Binder design against a DUF2442 domain-containing protein from Clostridia

Target, the DUF2442 domain-containing protein: MIPPALIQVYADKERDYAIICQFVDGKVTRYDMKKLLYGVFEPLRDKEVFKNTLTILDNTAAWDLTGKRDETNCLTIDPWTLYNAEDITSDMIH

Starting minibinder: MSELTAEFVERARPFYSPKDVERIRIQNEFLERMPPKAREREIRFLEEGDPNQFQLESPETEEERRAALRRLARLLLEFLRRIEEEENA

Predicted starting complex, target first:
């Protein structure tokens, strides 16, 4: 079973190293990656890289470090991880 | 679907696939439900020109994708401004 499709993603303007994810069913989540920026994710410690290489690829959040949208060279997050992250829907529509 | 959302869906239709138009409709309905302070944040986000990573399937090249995303940001911003005009009328 797969989660509802991701419609939009962007870097959170209020919390460094977090992304905001909006799903087709109306759910909005915040995924905080601050404690995960090591190993393959280390390039994302640069805030401009974190913000400017973020995209949607194969229905999930990805960082396209090369600009070629090559799945083998993008850093991705499991779609279920994004869907089950902190639910901020109420903050966005109430 | 509100008349305003219907208007903007029709404005989007020539430029995006049917699947992308449906995503745009969903986004417009979401924006209509936002309280004024949340919409103000969205307006600021769109005006600042930060990358708007919206799921689009229509573009075939990266240049076309960037152009499509810029067009979408302008449509969403105009939509939000129209909501504010109607609320303040």
């Amino acid at each position: 079973m797969i989660p509802p499709a991701l419609i939009q993603v962007y870097a959170d303007k209020e919390r460094d190293y977090a992304i905001i994810c909006q799903f087709v069913d109306g759910k909005v989540t915040r995924y905080d990656m601050k404690k995960l920026l090591y190993g393959v994710f280390e390039p994302l410690r640069d805030k401009e890289v974190f913000k400017n290489t973020l995209t949607i690829l194969d229905n999930t959040a990805a960082w396209d470090l090369t600009g070629k949208r090559d799945e083998t060279n993008c850093l991705t997050i499991d779609p279920w991880t994004l869907y089950n992250a902190e639910d901020i829907t109420s903050d966005m529509i109430h | 679907m509100s008349e305003l959302t219907a208007e903007f869906v029709e404005r989007a239709r020539p430029f995006y696939s049917p699947k992308d138009v449906e995503r745009i409709r969903i986004q417009n309905e979401f924006l209509e439900r936002m309280p004024p302070k949340a919409r103000e944040r969205e307006i600021r986000f769109l005006e600042e020109g930060d990358p708007n990573q919206f799921q689009l399937e229509s573009p075939e090249t990266e240049e076309e994708r960037r152009a499509a995303l810029r067009r979408l940001a302008r449509l969403l911003l105009e939509f939000l401004r129209r909501i504010e005009e109607e609320e303040n009328a």

All structures and binding effects here come from computation rather than measurement.

How would you describe the impact of the binder mutations R33F+F54Y? Strongly negative, by prediction, against the starting design, which is the reference until bettered. Binder loop residue F54 originally rests on target I7 and Q8, while R33 in helix 2 grazes target I93. Tyrosine's hydroxyl may suit that spot poorly, but the variant has no reliable pose, and either mutation could be responsible.

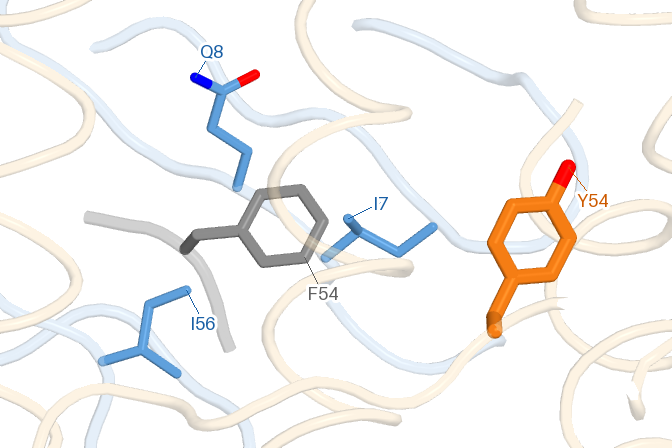
F54Y overlaid on the earlier pose near target I7, Q8 and I56, with the old side chain gray, the new one orange and target residues blue. Each close-up shows one of several predicted models, with close polar atoms joined by dashes; the text goes by what most predictions agree on, which may be fewer bonds.

Gain, loss or no change from I26Q+F45A? A large predicted loss. In the reference, I26 in helix 2 meets target I7, and F45 in helix 3 lies against target Y10 and K13. Making one polar and truncating the other plausibly strips away hydrophobic packing, though the new arrangement is uncertain.

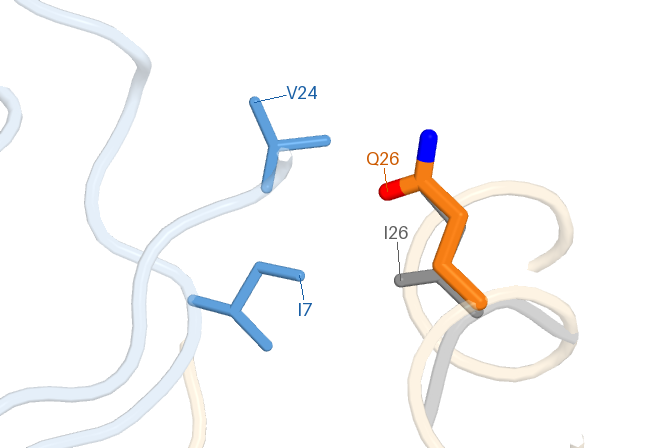
I26Q overlaid on the earlier pose near target I7 and V24.

Would Q27L+Q55E be expected to bind less well than the reference? Yes, it is expected to bind much less well. Binder Q27 in helix 2 hydrogen-bonds to target Q8 and Q22, which leucine's side chain cannot do. Binder loop residue Q55 pairs backbones with target I7, touches I7 and I56, and bonds to N59. A charge beside those isoleucines may be costly, but no dependable pose confirms this.

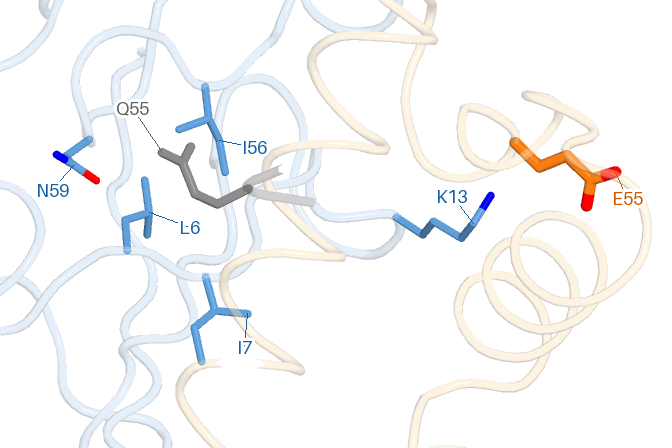
Q55E overlaid on the earlier pose near target I7, I56 and N59.

What does Q27L+F30R do to the interaction? It is predicted to loosen it greatly, leaving the binder's placement unclear. Besides removing the Q27 amide, this design puts a charge where the helix 2 ring of F30 covered target Q22, V28 and I93, a mostly nonpolar patch.

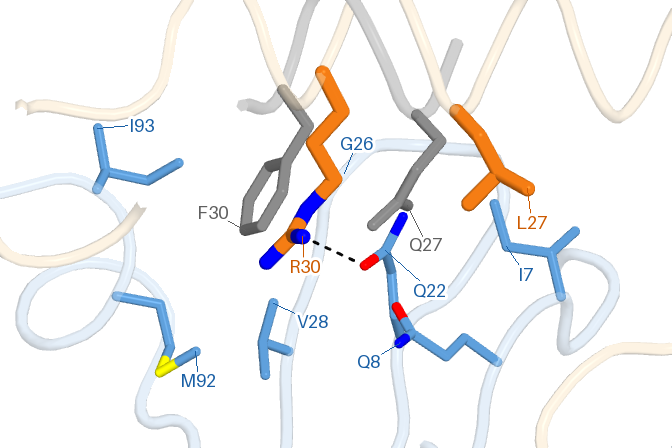
Q27L+F30R near target Q8, Q22, V28 and I93.

How would you describe the impact of Q27S+F30M? Negative, the prediction says, though less severely. Methionine keeps position 30 hydrophobic, while serine may be too short to bridge target Q8 and Q22. Without a trustworthy pose, both points are inferences.

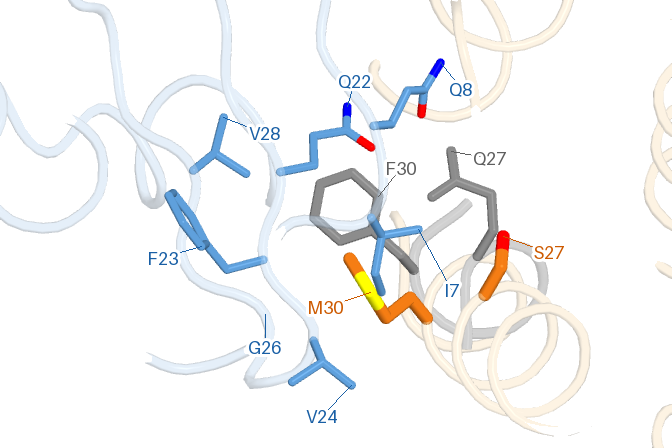
Q27S+F30M near target Q8, Q22 and V28.

Gain, loss or no change from A38N+Q53N? A predicted gain, and this design becomes the reference. In helix 3, A38 only brushed target M92, whereas N38 rests against it and hydrogen-bonds to the backbone of target D91 and M92. In the loop, the shorter N53 keeps the backbone pairing with target V9 but gives up bonds to target L54 and T55. The new bonds may outweigh those lost, although neither mutation is tested alone.

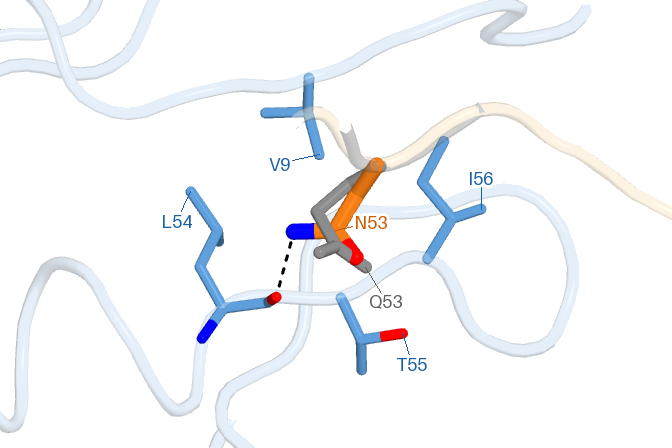
Q53N near target V9, L54 and T55.

Would the F45M variant be expected to bind less well than the reference? Yes, it is predicted to bind far less well. Methionine still touches target K13 but loses Y10, and the binder shifts. Binder K19 and R23 gain hydrogen bonds to target N59, but Q27 loses its bond to target Q8 and N53 its pairing with target V9. In this background, the ring appears to steady the pose.

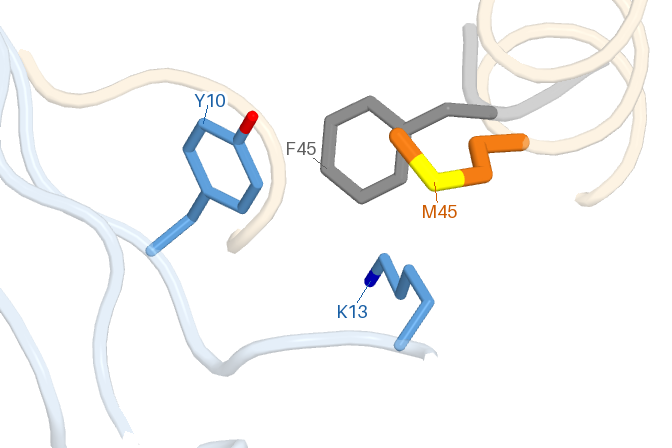
F45M near target Y10 and K13.

What does Q27S+R33H do to the interaction? It loosens it sharply in the prediction, with no convincing pose. Both helix 2 side chains shorten, jeopardizing Q27's bonds to target Q8 and Q22 and the packing R33 now makes against target I93. Every replacement of Q27 so far accompanies a loss, though always alongside another mutation.

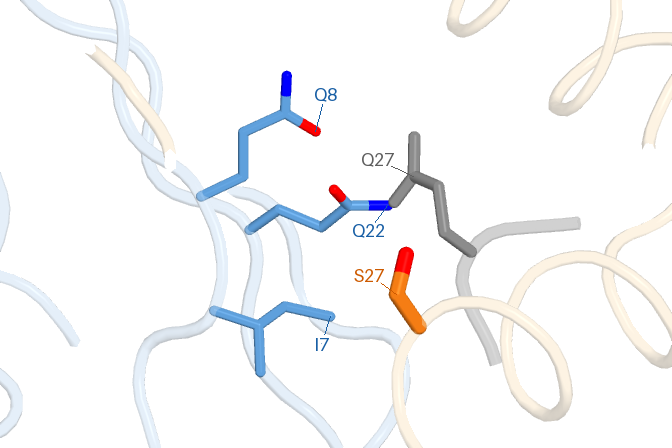
Q27S near target I7, Q8 and Q22.

How would you describe the impact of N53H? Negative, as computed. Histidine leans on target Y10 and hydrogen-bonds to target K13, but the loop's backbone pairing with target V9 disappears, as does binder Q27's bond to target Q8. The ring may draw the loop out of register with the target strand.

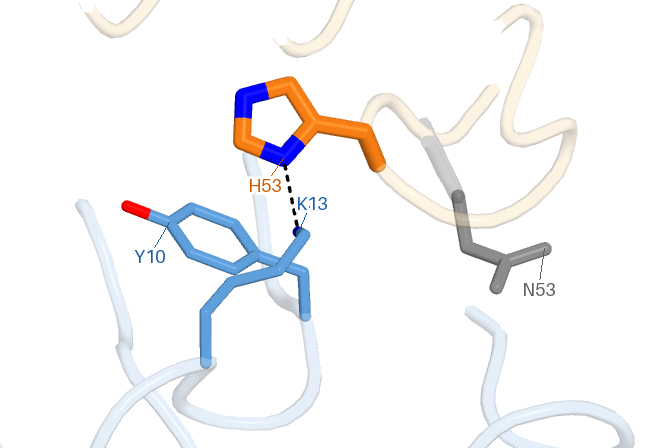
N53H near target Y10 and K13, with the old binder overlaid on the new pose.

Gain, loss or no change from R23I+E42L? A large predicted loss, with the pose unresolved. R23 in helix 2 only skims target A5, L6, I7 and N59, while E42 in helix 3 hydrogen-bonds to target Y10. Leucine cannot keep that bond, which may account for part of the loss.

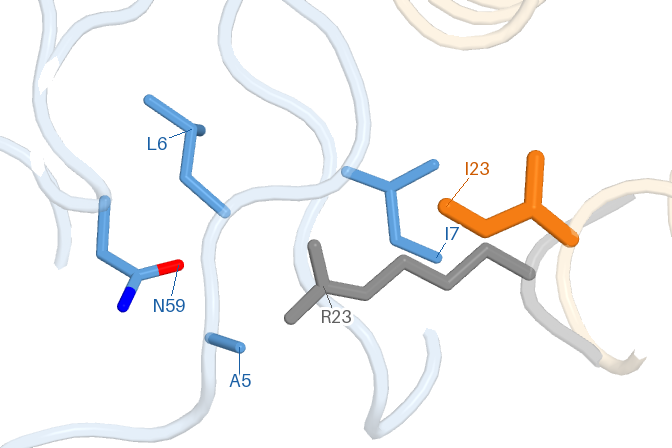
R23I overlaid on the earlier pose near target A5, L6, I7 and N59.

Would R23H be expected to bind less well than the reference? No, better binding is expected, and the mutation is carried forward. Histidine settles against target I7, where a compact ring may fit better than a long, flexible arginine. Other contacts rearrange: binder F30 trades target Q22 for M92, while binder I26 and N38 lose their packing against target I7 and M92, respectively.

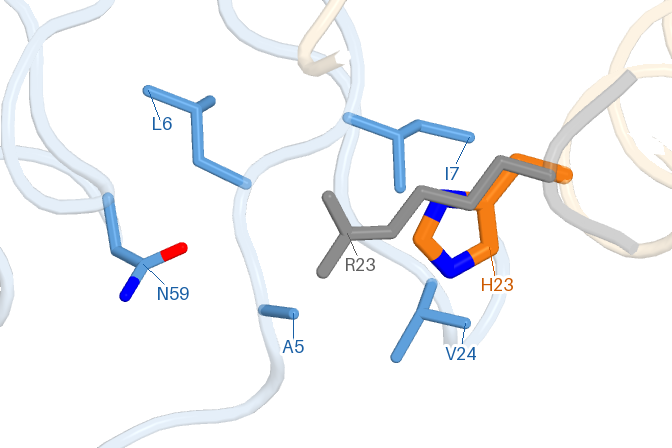
R23H near target I7, V24 and N59.

What does R41M+N52H do to the interaction? It is predicted to loosen it. In helix 3, M41 touches target E14 but cannot keep arginine's salt bridge. In the binder loop, H52 lies against target Q8 and Y10 without the former hydrogen bond to Q8. Packing seems a poor substitute for these polar pairings, even though binder Q55 regains a bond to target N59.

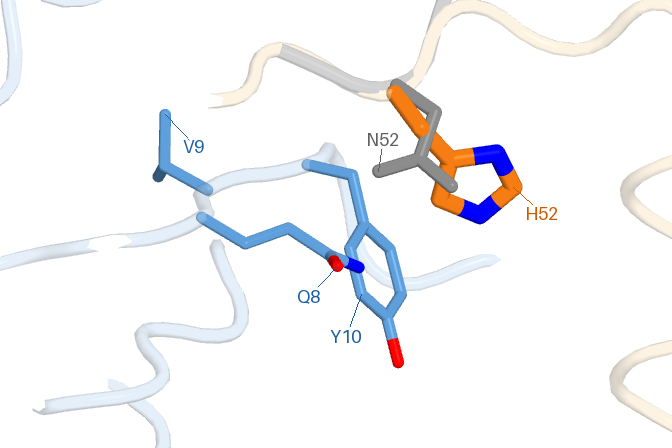
N52H near target Q8, V9 and Y10.

How would you describe the impact of F45M+Q55N? Positive, by prediction, making this the new reference. N55 retains the loop's contacts with target I7 and I56 and adds hydrogen bonds to target N59 and the L6 backbone. M45 now reaches both target Y10 and K13, while binder I26 and F54 regain target I7 and F30 regains target Q22. Better anchoring may explain why the previously harmful methionine is tolerated, but H23 is also present now, so N55 cannot take sole credit.

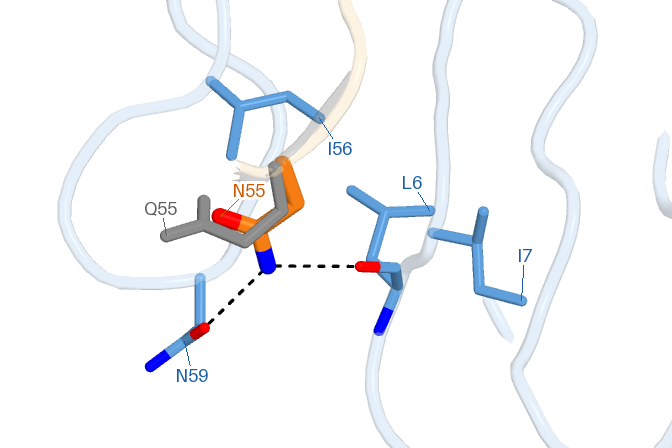
Q55N near target L6, I7, I56 and N59.

Gain, loss or no change from R41E+I43R? A large computed loss. Reversing the charge at binder position 41 probably turns attraction to target E14 into repulsion. Its helix 3 neighbor I43 has no consistent target contact, so arginine there might instead disturb the binder's fold. The pose is too uncertain to check either idea.

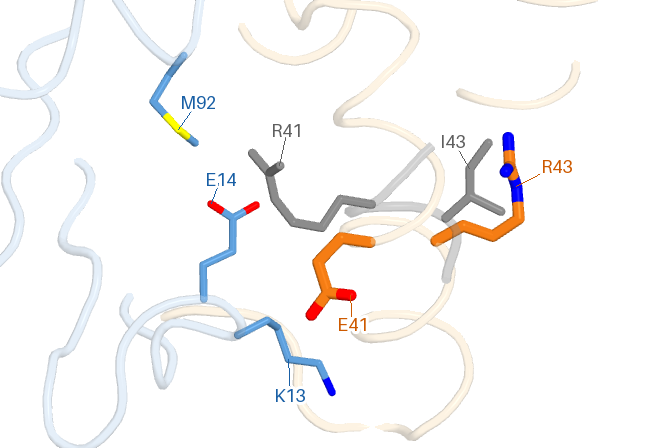
R41E+I43R overlaid on the earlier pose near target K13, E14 and M92.

Would the E42Q variant be expected to bind less well than the reference? No, comparable binding is predicted, and the reference stays. Glutamine preserves the hydrogen bond to target Y10, suggesting that this contact does not require a charge.

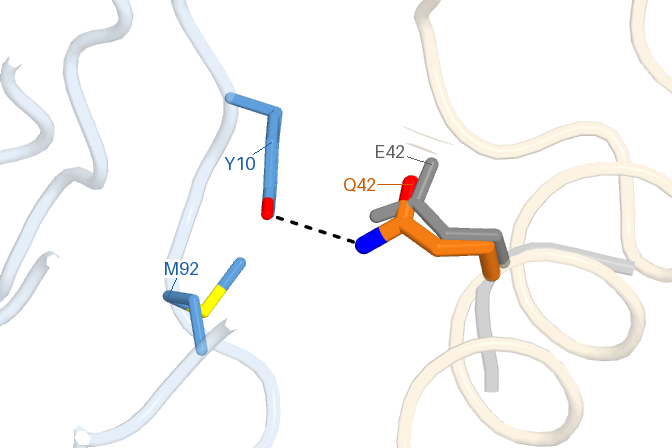
E42Q near target Y10 and M92.

What does P51A+E62Q do to the interaction? Nothing notable is predicted, and neither mutation is kept. Alanine loses the loop proline's contact with target K51. In helix 4, Q62 exchanges a salt bridge with target R69 for bonds to the target backbone at G67 and K68 and packing against K68 and R69. These changes may roughly cancel.

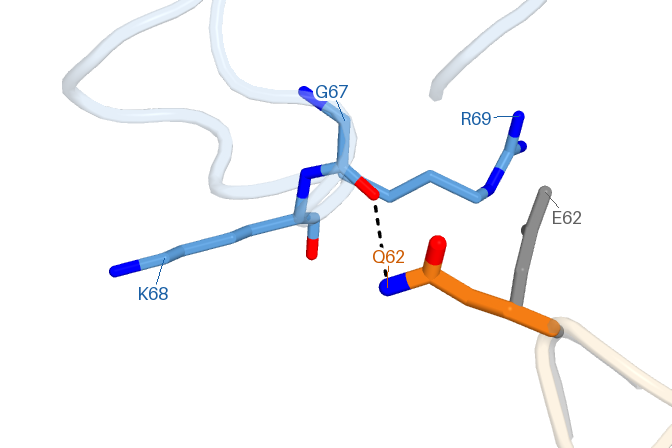
E62Q near target G67, K68 and R69.

How would you describe the impact of R41M+E62R? Negative, according to the prediction. The salt bridges to target E14 and R69 both vanish: M41 scarcely reaches E14, and R62 bonds to the backbone of target G67. Since the R69 bridge was dispensable in the previous design, losing R41 or adding positive charge near R69 seems the likelier cause.

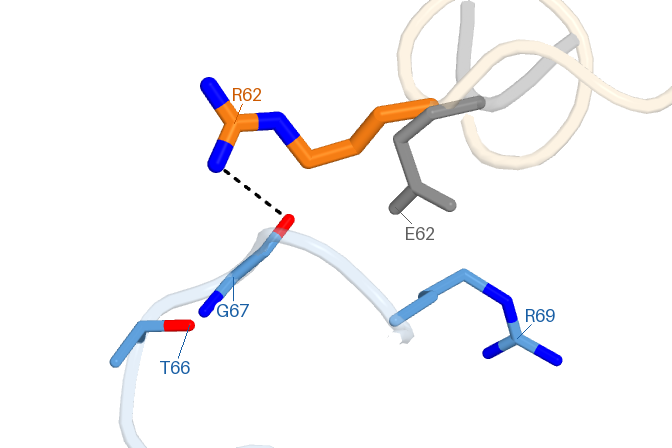
E62R near target T66, G67 and R69.

The best design carries R23H+A38N+F45M+Q53N+Q55N and is predicted to bind far better than the start, with a confidently modelled interface.

Final sequence: MSELTAEFVERARPFYSPKDVEHIRIQNEFLERMPPKNREREIRMLEEGDPNNFNLESPETEEERRAALRRLARLLLEFLRRIEEEENA

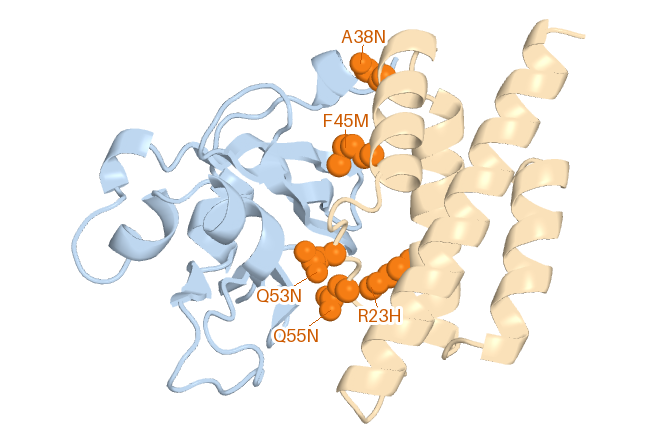
The final complex, with the target pale blue, the binder pale orange and side chains that differ from the start as orange spheres.

The predictions favor a binder whose loop pairs backbones with target V9 and I7, with asparagines at 53 and 55, and which surrounds target I7 with H23, I26 and F54. They favor glutamine at binder position 27 to bond with target Q22, phenylalanine at 30 to cover target V28, M92 and I93, and asparagine at 38 to reach the target backbone at D91 and M92. Complementary charges complete the interface, with binder R41 facing target E14 and binder E48 and D50 facing target K13. Binder position 42 accepts glutamate or glutamine, and 51 and 62 allow some variation.

Binder position 45 appears to need a sizable hydrophobic side chain touching both target Y10 and K13, which methionine manages only in a suitable background. The predictions disfavor histidine at 53 and, on the less certain evidence of paired mutations, replacing Q27 or R41, weakening hydrophobic packing at 26 and 45, and placing a charge at 30 or 55.